# Nanobody mutants against a carboxymuconolactone decarboxylase-like domain-containing protein

The target, from Natronolimnobius sp. AArcel1: MNTELWTETGLTSQESECVILAIARAMDFDYQWHDHVIAARERAGLSRDTILAISREETDAIDEPNRSLVEYAFEFVETAGNISEKTHERIASEYSDNTIAGLAILAGYYVSMVHILRVLDIRLEEEFVGWELENYNS

The starting nanobody, numbered sequentially along its chain: QVQLVETGGGLVQPGGSLKLSCAASGSIPSNIDMGWYRQAPGKQRELVATMFSENGSYSEDSVKGRFTISRDNAKNTVYLQMNSLKPEDTAVYYCNAWLSNIFNFDYWGQGTQVTVSS

Predicted starting complex, target first:
Amino acid sequence: MNTELWTETGLTSQESECVILAIARAMDFDYQWHDHVIAARERAGLSRDTILAISREETDAIDEPNRSLVEYAFEFVETAGNISEKTHERIASEYSDNTIAGLAILAGYYVSMVHILRVLDIRLEEEFVGWELENYNS
Amino acid sequence: QVQLVETGGGLVQPGGSLKLSCAASGSIPSNIDMGWYRQAPGKQRELVATMFSENGSYSEDSVKGRFTISRDNAKNTVYLQMNSLKPEDTAVYYCNAWLSNIFNFDYWGQGTQVTVSS
């Protein structure tokens, strides 16, 4: 495996945060959701409406290319990486083969982090932002 | 290792202008976001403007129309043109380079002081 793919996926920060948030939502992992809502809003410039759409799995409300990435991430979790040809083709129409590999690595990494942090019983030490941002005003 | 060096700060009268520069050295990802934050005495650090690697830029409402962020990718340098400066713009301005991925790329400069005073 190319070690550069582990550190540089080819995705922008906003695109990465969409994938990470979708993984966290699909796996109902509040720790990852919380940290990445903050990063997405305060650093990546991802809109509140997009985050709410991810939370509600209302992907039609998300603009491309973020929509395709979120749908990929949901399917990645649901099928354990058995990505359909249709989903692959949508991603491949937008991204290079190198970025497609990076996307798969990013999604797998954050699925693994959900498992690891749950096994280790890692918990939030502050109030959860909420799945619909109930406790987060940014 | 990556280093961010800010230049262009200083003392300026209200209504004046400054142009901040932040040069990045070392190996940085091509899809990095670069931007400016500021911290006034006794305040939390706040975002001023970001130049995204794609999809343009963002500026906070308090500086919109007065500050312009720009980027020279060949020089790995981001700029903040600051016009119509006000005393409330007085702060230390920090350059940031950030990329969300498996291991976050998150580097900060040492900061440059901007003082707007009569």
């Amino acid at each position: 495996m190319n070690t550069e793919l582990w550190t540089e996926t080819g995705l922008t920060s906003q695109e990465s945060e969409c994938v990470i948030l979708a993984i966290a939502r699909a796996m109902d992992f509040d720790y990852q959701w919380h940290d990445h809502v903050i990063a997405a809003r305060e650093r990546a410039g991802l809109s509140r409406d997009t985050i709410l759409a991810i939370s509600r799995e209302e992907t039609d409300a998300i603009d491309e290319p973020n929509r395709s990435l979120v749908e990929y991430a949901f399917e990645f979790v649901e099928t354990a990486g058995n990505i359909s040809e249709k989903t692959h083709e949508r991603i491949a129409s937008e991204y290079s083969d190198n970025t497609i590999a990076g996307l798969a690595i990013l999604a797998g990494y954050y699925v693994s982090m959900v498992h690891i942090l749950r096994v280790l019983d890692i918990r939030l030490e502050e109030e959860f932002v909420g799945w619909e941002l109930e406790n987060y005003n940014s | 290792q990556v280093q961010l060096v800010e230049t262009g700060g200083g003392l300026v009268q209200p209504g004046g202008s400054l142009k901040l520069s932040c040069a990045a050295s070392g190996s940085i990802p091509s899809n990095i976001d670069m931007g400016w934050y500021r911290q006034a005495p006794g305040k939390q650090r706040e975002l001023v403007a970001t130049m995204f690697s794609e999809n343009g830029s963002y500026s906070e409402d308090s500086v919109k129309g007065r500050f312009t962020i720009s980027r020279d990718n060949a020089k790995n340098t981001v700029y903040l043109q600051m016009n119509s400066l006000k005393p409330e713009d007085t702060a230390v301005y920090y350059c940031n380079a950030w990329l969300s991925n498996i291991f976050n790329f998150d580097y900060w400069g040492q900061g440059t002081q901007v003082t707007v005073s009569s």

All structures and binding effects here were predicted by computer, and none was measured experimentally.

## F52->Y, W98->Y, N101->G

In the binder's CDR2, F52 lay against target A44 and G45. In CDR3, W98 covered target S13, A39, R43 and A44, and N101 hydrogen-bonded to the backbone of target T7 and, through its own backbone, to Y110.

Should these mutations be adopted, the target was predicted to be held more tightly, so this mutant became the template. Y52 retained target G45, Y98 retained S13 and R43, and G101 kept the Y110 bond, which needed no side chain. Binder F103 reached target T7. The contacts did not clearly explain the gain.

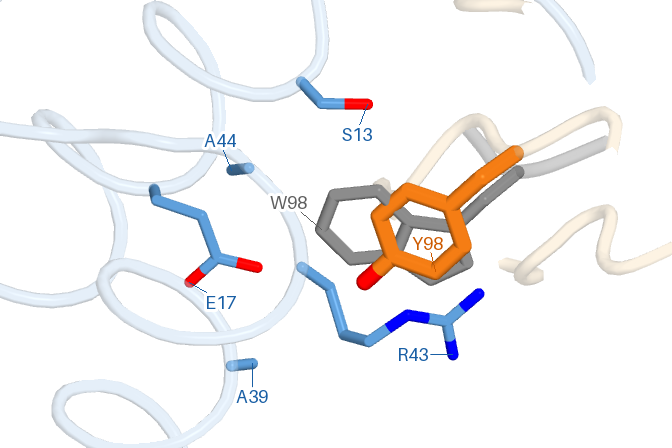
W98->Y beside target S13, A39, R43 and A44, with the old side chain gray, the new one orange and the target blue. Only one of the repeated predictions is pictured each time, with dashes for its possible hydrogen bonds; the text follows the consensus of the predictions, so the two can differ.

## Y52->T, Y98->R

The binder's Y52 rested on target G45, and Y98 on S13 and R43.

Note on this pair: predicted binding went down sharply. No reliable docking emerged. Two aromatic rings were gone, and the new arginine may have repelled target R43.

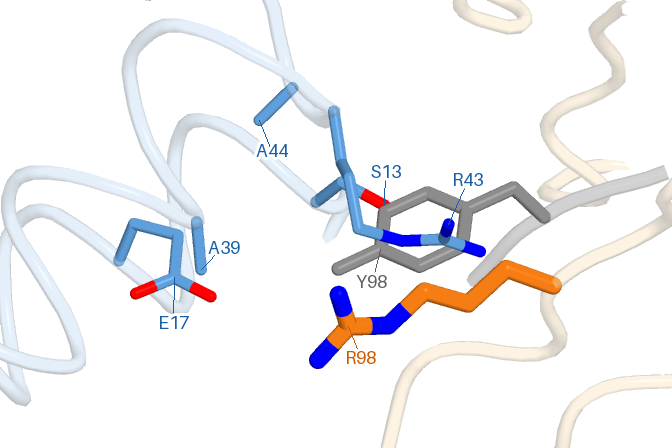
Y98->R near target S13, E17 and R43.

## S53->W, Y98->D

Binder S53 in CDR2 only grazed target T12, while Y98 contacted S13 and R43.

Following these mutations, the modelled complex showed severely impaired binding, and its geometry was uncertain. Aspartate could in principle pair with target R43 but offered no ring to pack against it. Tryptophan may also have been too bulky.

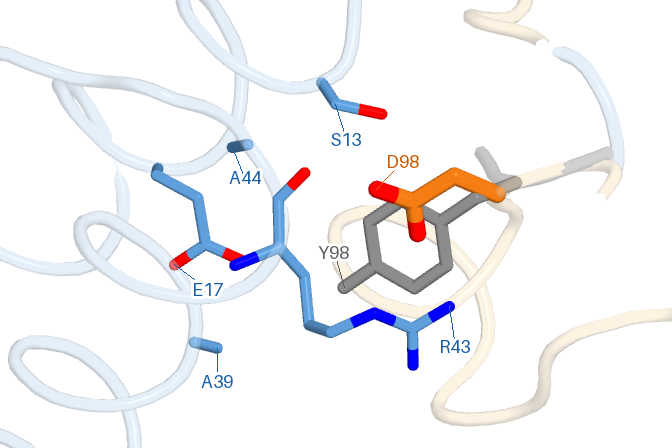
Y98->D overlaid on the template's pose, near target S13, E17 and R43.

## D33->T, L99->V, F105->V

D33 in CDR1 brushed target S13. In CDR3, L99 leaned on target T12 and F105 on T7.

According to the prediction, these mutations made the binder far worse at holding the target. The binder shifted: V99 met target W6, V105 had no lasting partner, and T33 made only glancing contacts. Binder P29 and F103 lost their packing, suggesting that the smaller side chains seated the loops differently.

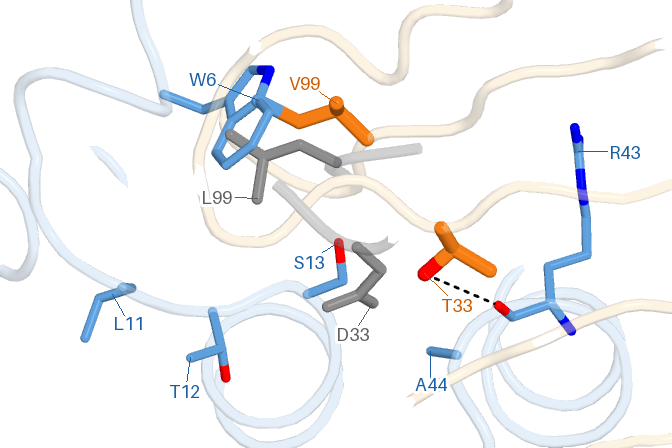
L99->V and D33->T near target W6, T12, S13 and R43.

## S53->A, Y98->E, F103->L

Binder S53 skimmed target T12, Y98 lay on S13 and R43, and F103 in CDR3 packed against W6 and T7.

Should this set be adopted, the target was expected to be held much more weakly. The binder could not be placed with confidence. Having a charge replace the ring at 98 again was the likeliest cause.

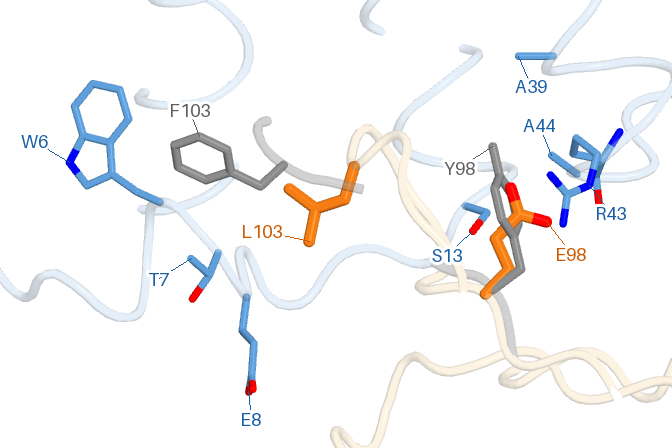
F103->L and Y98->E overlaid on the template's pose, near target W6, T7, S13 and R43.

## N55->G, F105->L

N55 in CDR2 had no persistent partner, and binder F105 touched target T7.

Note on these two: computed binding went up, and the mutant became the template. Neither new residue contacted the target steadily, but binder E54 reached target Q14 and binder S100 gained a hydrogen bond to the S13 backbone. The benefit was probably indirect, through loop shape.

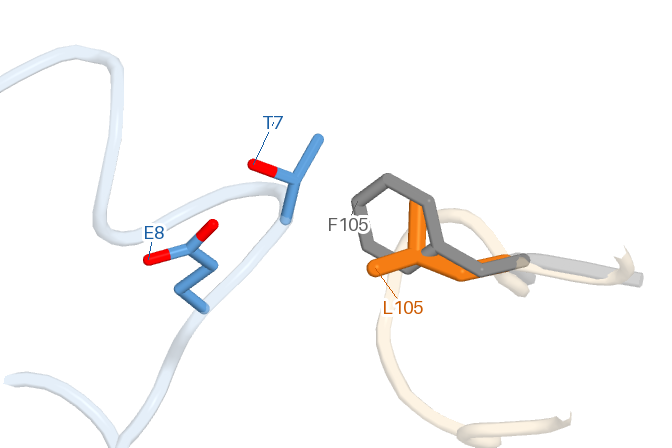
F105->L near target T7 and E8.

## Y52->P, E54->S, F103->I

In this template, binder Y52 covered target A44 and G45, E54 touched T12 and Q14, and F103 touched W6.

Following the three mutations, the complex showed greatly impaired predicted binding. P52 kept only target A44, S54 hydrogen-bonded to Q14, and I103 gained T7 packing and a backbone bond with W6. Binder S100 lost its new bond. Proline may have distorted CDR2 as well as removing a ring.

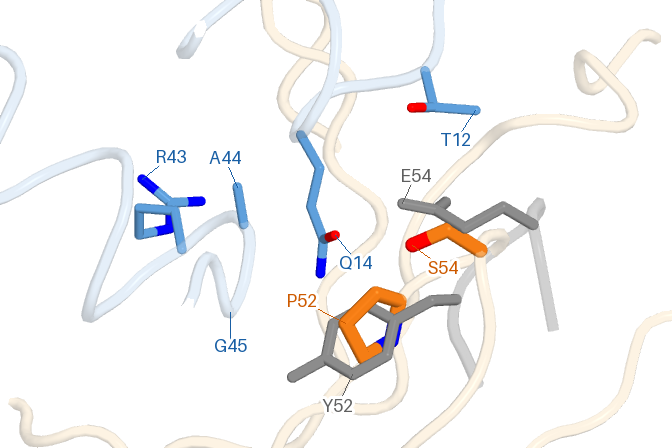
Y52->P and E54->S near target T12, Q14, A44 and G45.

## Y98->W, D106->W

Two CDR3 residues met target R43: Y98 by packing and D106 through a salt bridge.

According to the prediction, this pair left the binder much worse at holding the target. Both tryptophans lay against target R43, and W98 also reached A44. The added surface apparently could not replace the charge pair.

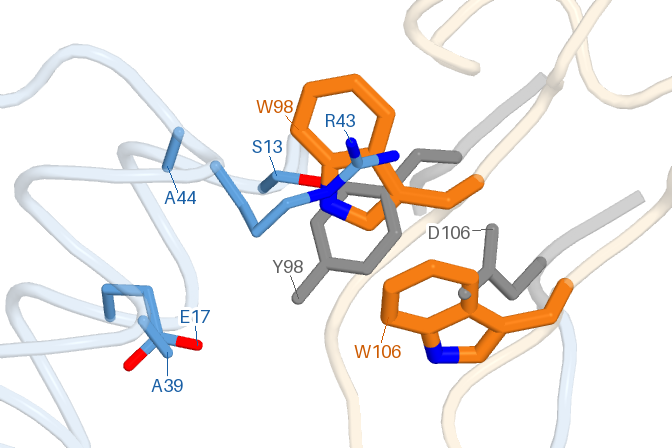
Y98->W and D106->W near target R43 and A44.

## P29->G, S100->G, D106->S

P29 in CDR1 rested on target E8. Binder S100 hydrogen-bonded to target S13, S16 and E17, and D106 paired with R43.

Should these be adopted, the predicted hold on the target would be far weaker. No dependable pose was found. The serine hydroxyl and the salt bridge were both gone, and two glycines may have loosened the loops.

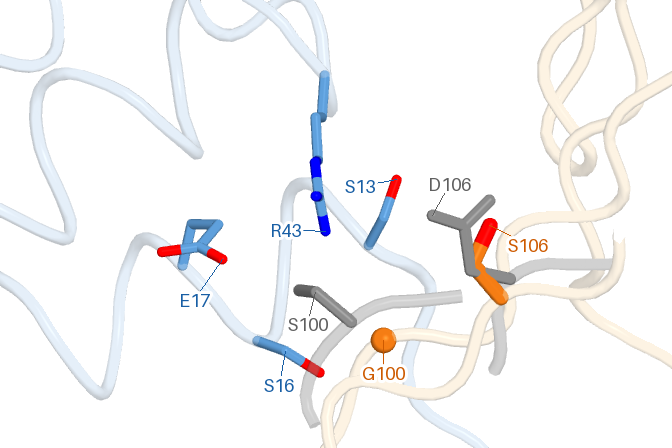
S100->G and D106->S near target S13, S16, E17 and R43.

## N31->Y, G101->R

N31 in CDR1 hydrogen-bonded to the backbone of target G10 and L11, and binder G101's backbone bonded to target Y110.

Note on these mutations: modelled binding dropped steeply. The binder's placement was unresolved. Either large side chain may have crowded a spot where the two chains ran close together.

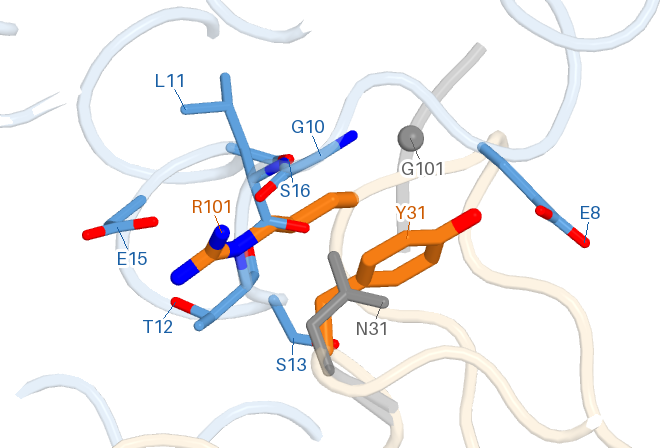
N31->Y and G101->R overlaid on the template's pose, near target G10, L11 and S16.

## I28->V, N31->K, F103->I

I28 in CDR1 made no regular contact, binder N31 bonded to target G10 and L11, and binder F103 lay on target W6.

Following these mutations, the complex showed improved predicted binding, making this mutant the template. V28 remained uninvolved, while K31 stretched along target G10, L11 and T12. I103 packed against target T7 and formed a backbone-to-backbone bond with W6, and binder I102 added target T9. A closer fit along this stretch plausibly helped, although F103->I had not rescued the earlier proline mutant.

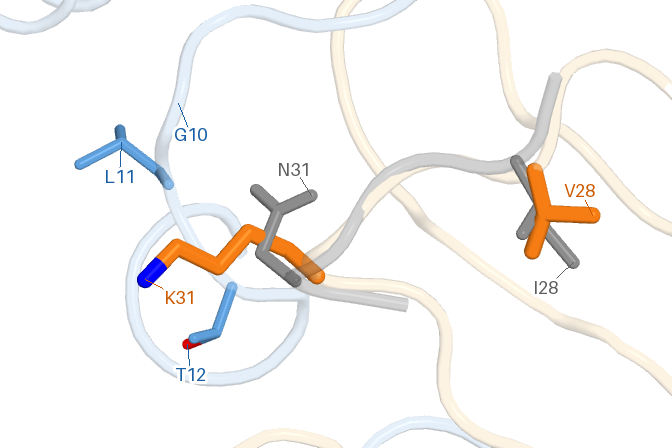
N31->K and I28->V near target G10, L11 and T12.

## Y98->D, L99->Q, I103->Y

Binder Y98 contacted target S13 and R43, L99 contacted T12, and I103 held W6 and T7.

According to the prediction, this set made the binder far poorer at holding the target. No convincing complex formed, perhaps because three CDR3 packing residues became more polar at once.

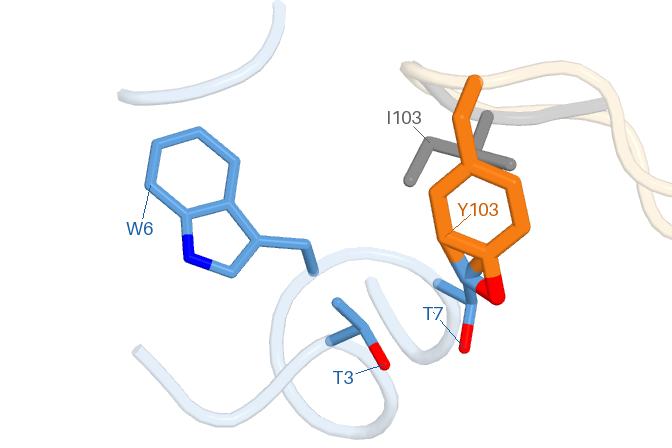
I103->Y near target T3, W6 and T7.

## P29->E, S30->D, S53->L

In CDR1, P29 packed against target E8 and the S30 backbone hydrogen-bonded to it. Binder S53 lightly touched target T12.

Should this trio be adopted, the target was computed to be held much less tightly. L53 settled on target T12, but E29 and D30 disengaged, and binder K31 lost target L11 and T12. Repulsion from target E8 probably rearranged CDR1.

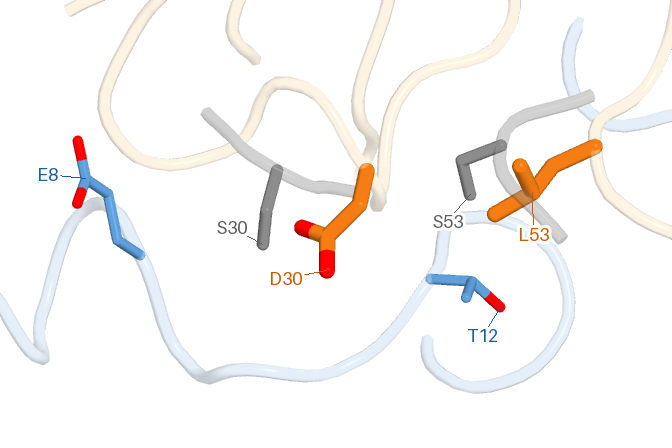
S53->L and S30->D near target E8 and T12.

## N96->G, Y98->L

N96 in CDR3 hydrogen-bonded to target R43, and binder Y98 spanned target S13 and R43.

Note on this pair: predicted binding went down. G96 made no contact, L98 kept only target R43, and the binder's framework residue Y37 lost its bond to that arginine. Binder S100 and N104 picked up contacts with it, which may have limited the loss.

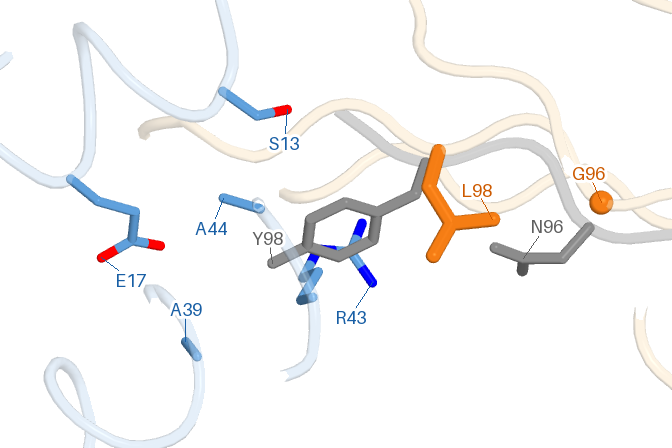
Y98->L and N96->G near target S13 and R43.

## D33->E, Y52->I, E54->D

Binder D33 grazed target S13, Y52 covered A44 and G45, and E54 touched T12.

Following these mutations, predicted binding of the complex was heavily impaired. E33 gained hydrogen bonds to target S13, but binder S100 lost one there. I52 only brushed target Q14, and D54 lost contact. The weakened CDR2 packing likely outweighed the new bonds.

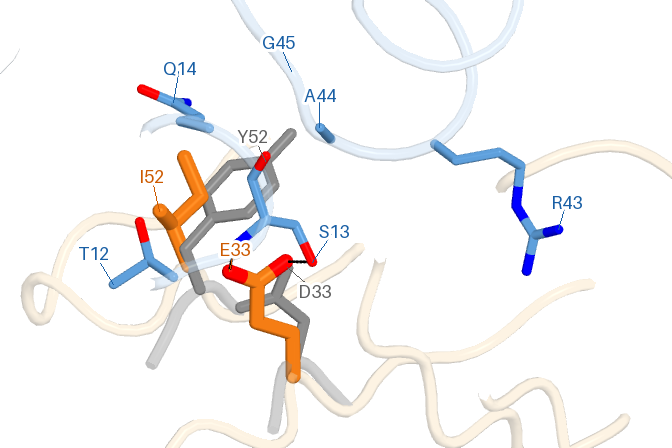
Y52->I and D33->E near target S13, Q14, A44 and G45.

## P29->A, D106->S

Binder P29 sat against target E8, and D106 formed the salt bridge with target R43.

According to the prediction, these mutations made the binder much worse at holding the target. A29 still packed against target E8, whereas S106 scarcely reached R43, pointing to the missing salt bridge as the likelier cause.

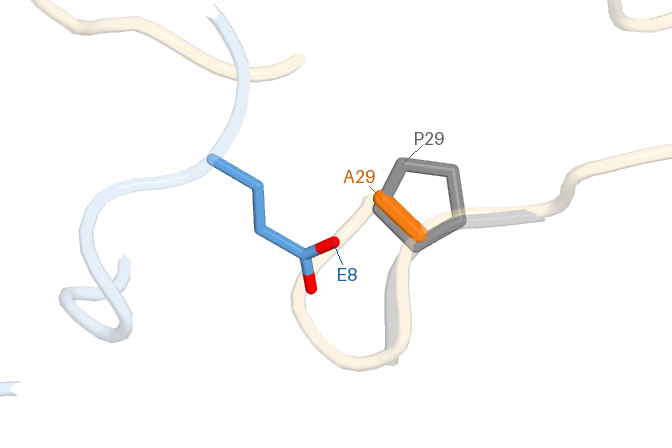
P29->A beside target E8.

## D33->G, N96->L, I102->D

Binder D33 skimmed target S13, and N96 bonded to R43. I102 in CDR3 nestled among target W6, T9, I105, L106 and Y109.

Should these be adopted, the target was predicted to be held far more weakly. The binder moved, with D102 keeping only target W6, L96 grazing R43 and G33 making no contact. The largely hydrophobic pocket probably disfavored a charge.

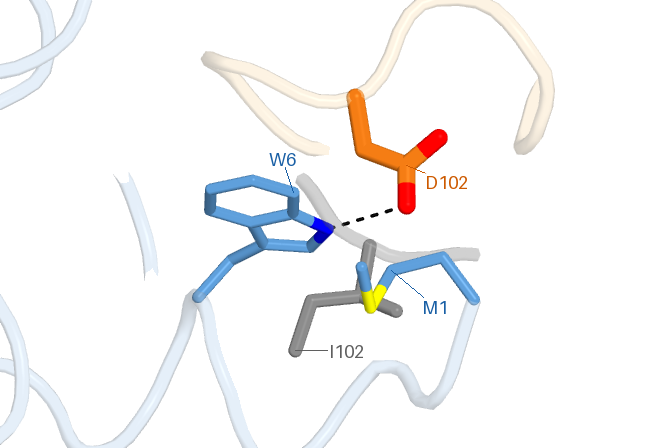
I102->D near target M1 and W6, with the template overlaid on the mutant's pose.

## The final design and what the target wants

The best design carried I28->V, N31->K, F52->Y, N55->G, W98->Y, N101->G, F103->I and F105->L. It was predicted to bind far better than the starting nanobody, with a confidently modelled interface.

Its sequence: QVQLVETGGGLVQPGGSLKLSCAASGSVPSKIDMGWYRQAPGKQRELVATMYSEGGSYSEDSVKGRFTISRDNAKNTVYLQMNSLKPEDTAVYYCNAYLSGIINLDYWGQGTQVTVSS

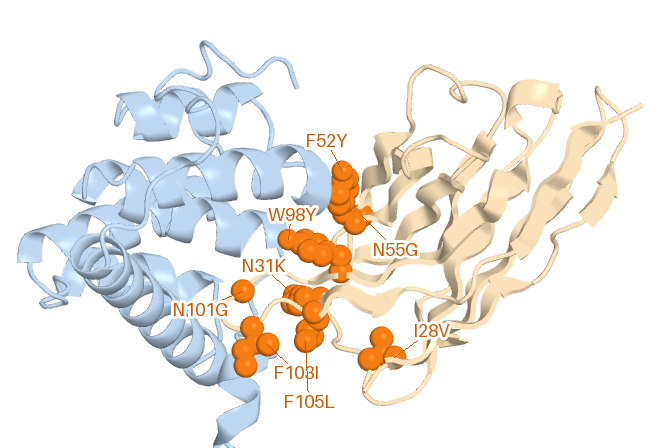
The final complex, with the target pale blue, the binder pale orange and the mutated side chains as orange spheres.

Every mutant combined mutations, so preferences at single positions remained inferences. The predictions favored surrounding target R43 with an acid at binder position 106, hydrogen-bonding side chains at 37 and 96, and tyrosine at 98. Elsewhere in CDR3, they favored a hydrophobic residue at 102 for the pocket lined by target W6, I105, L106 and Y109, with isoleucine beside it at 103. Serine at 100 suited target S13 and E17, and glycine sufficed at 101.

In the other loops, the predictions favored an aromatic ring at binder position 52 over target A44 and G45, and lysine at 31 along target G10 to T12. They disfavored mutants with a charge at 98 or 102, acids at 29 and 30 near target E8, no ring at 52, or no salt bridge from 106.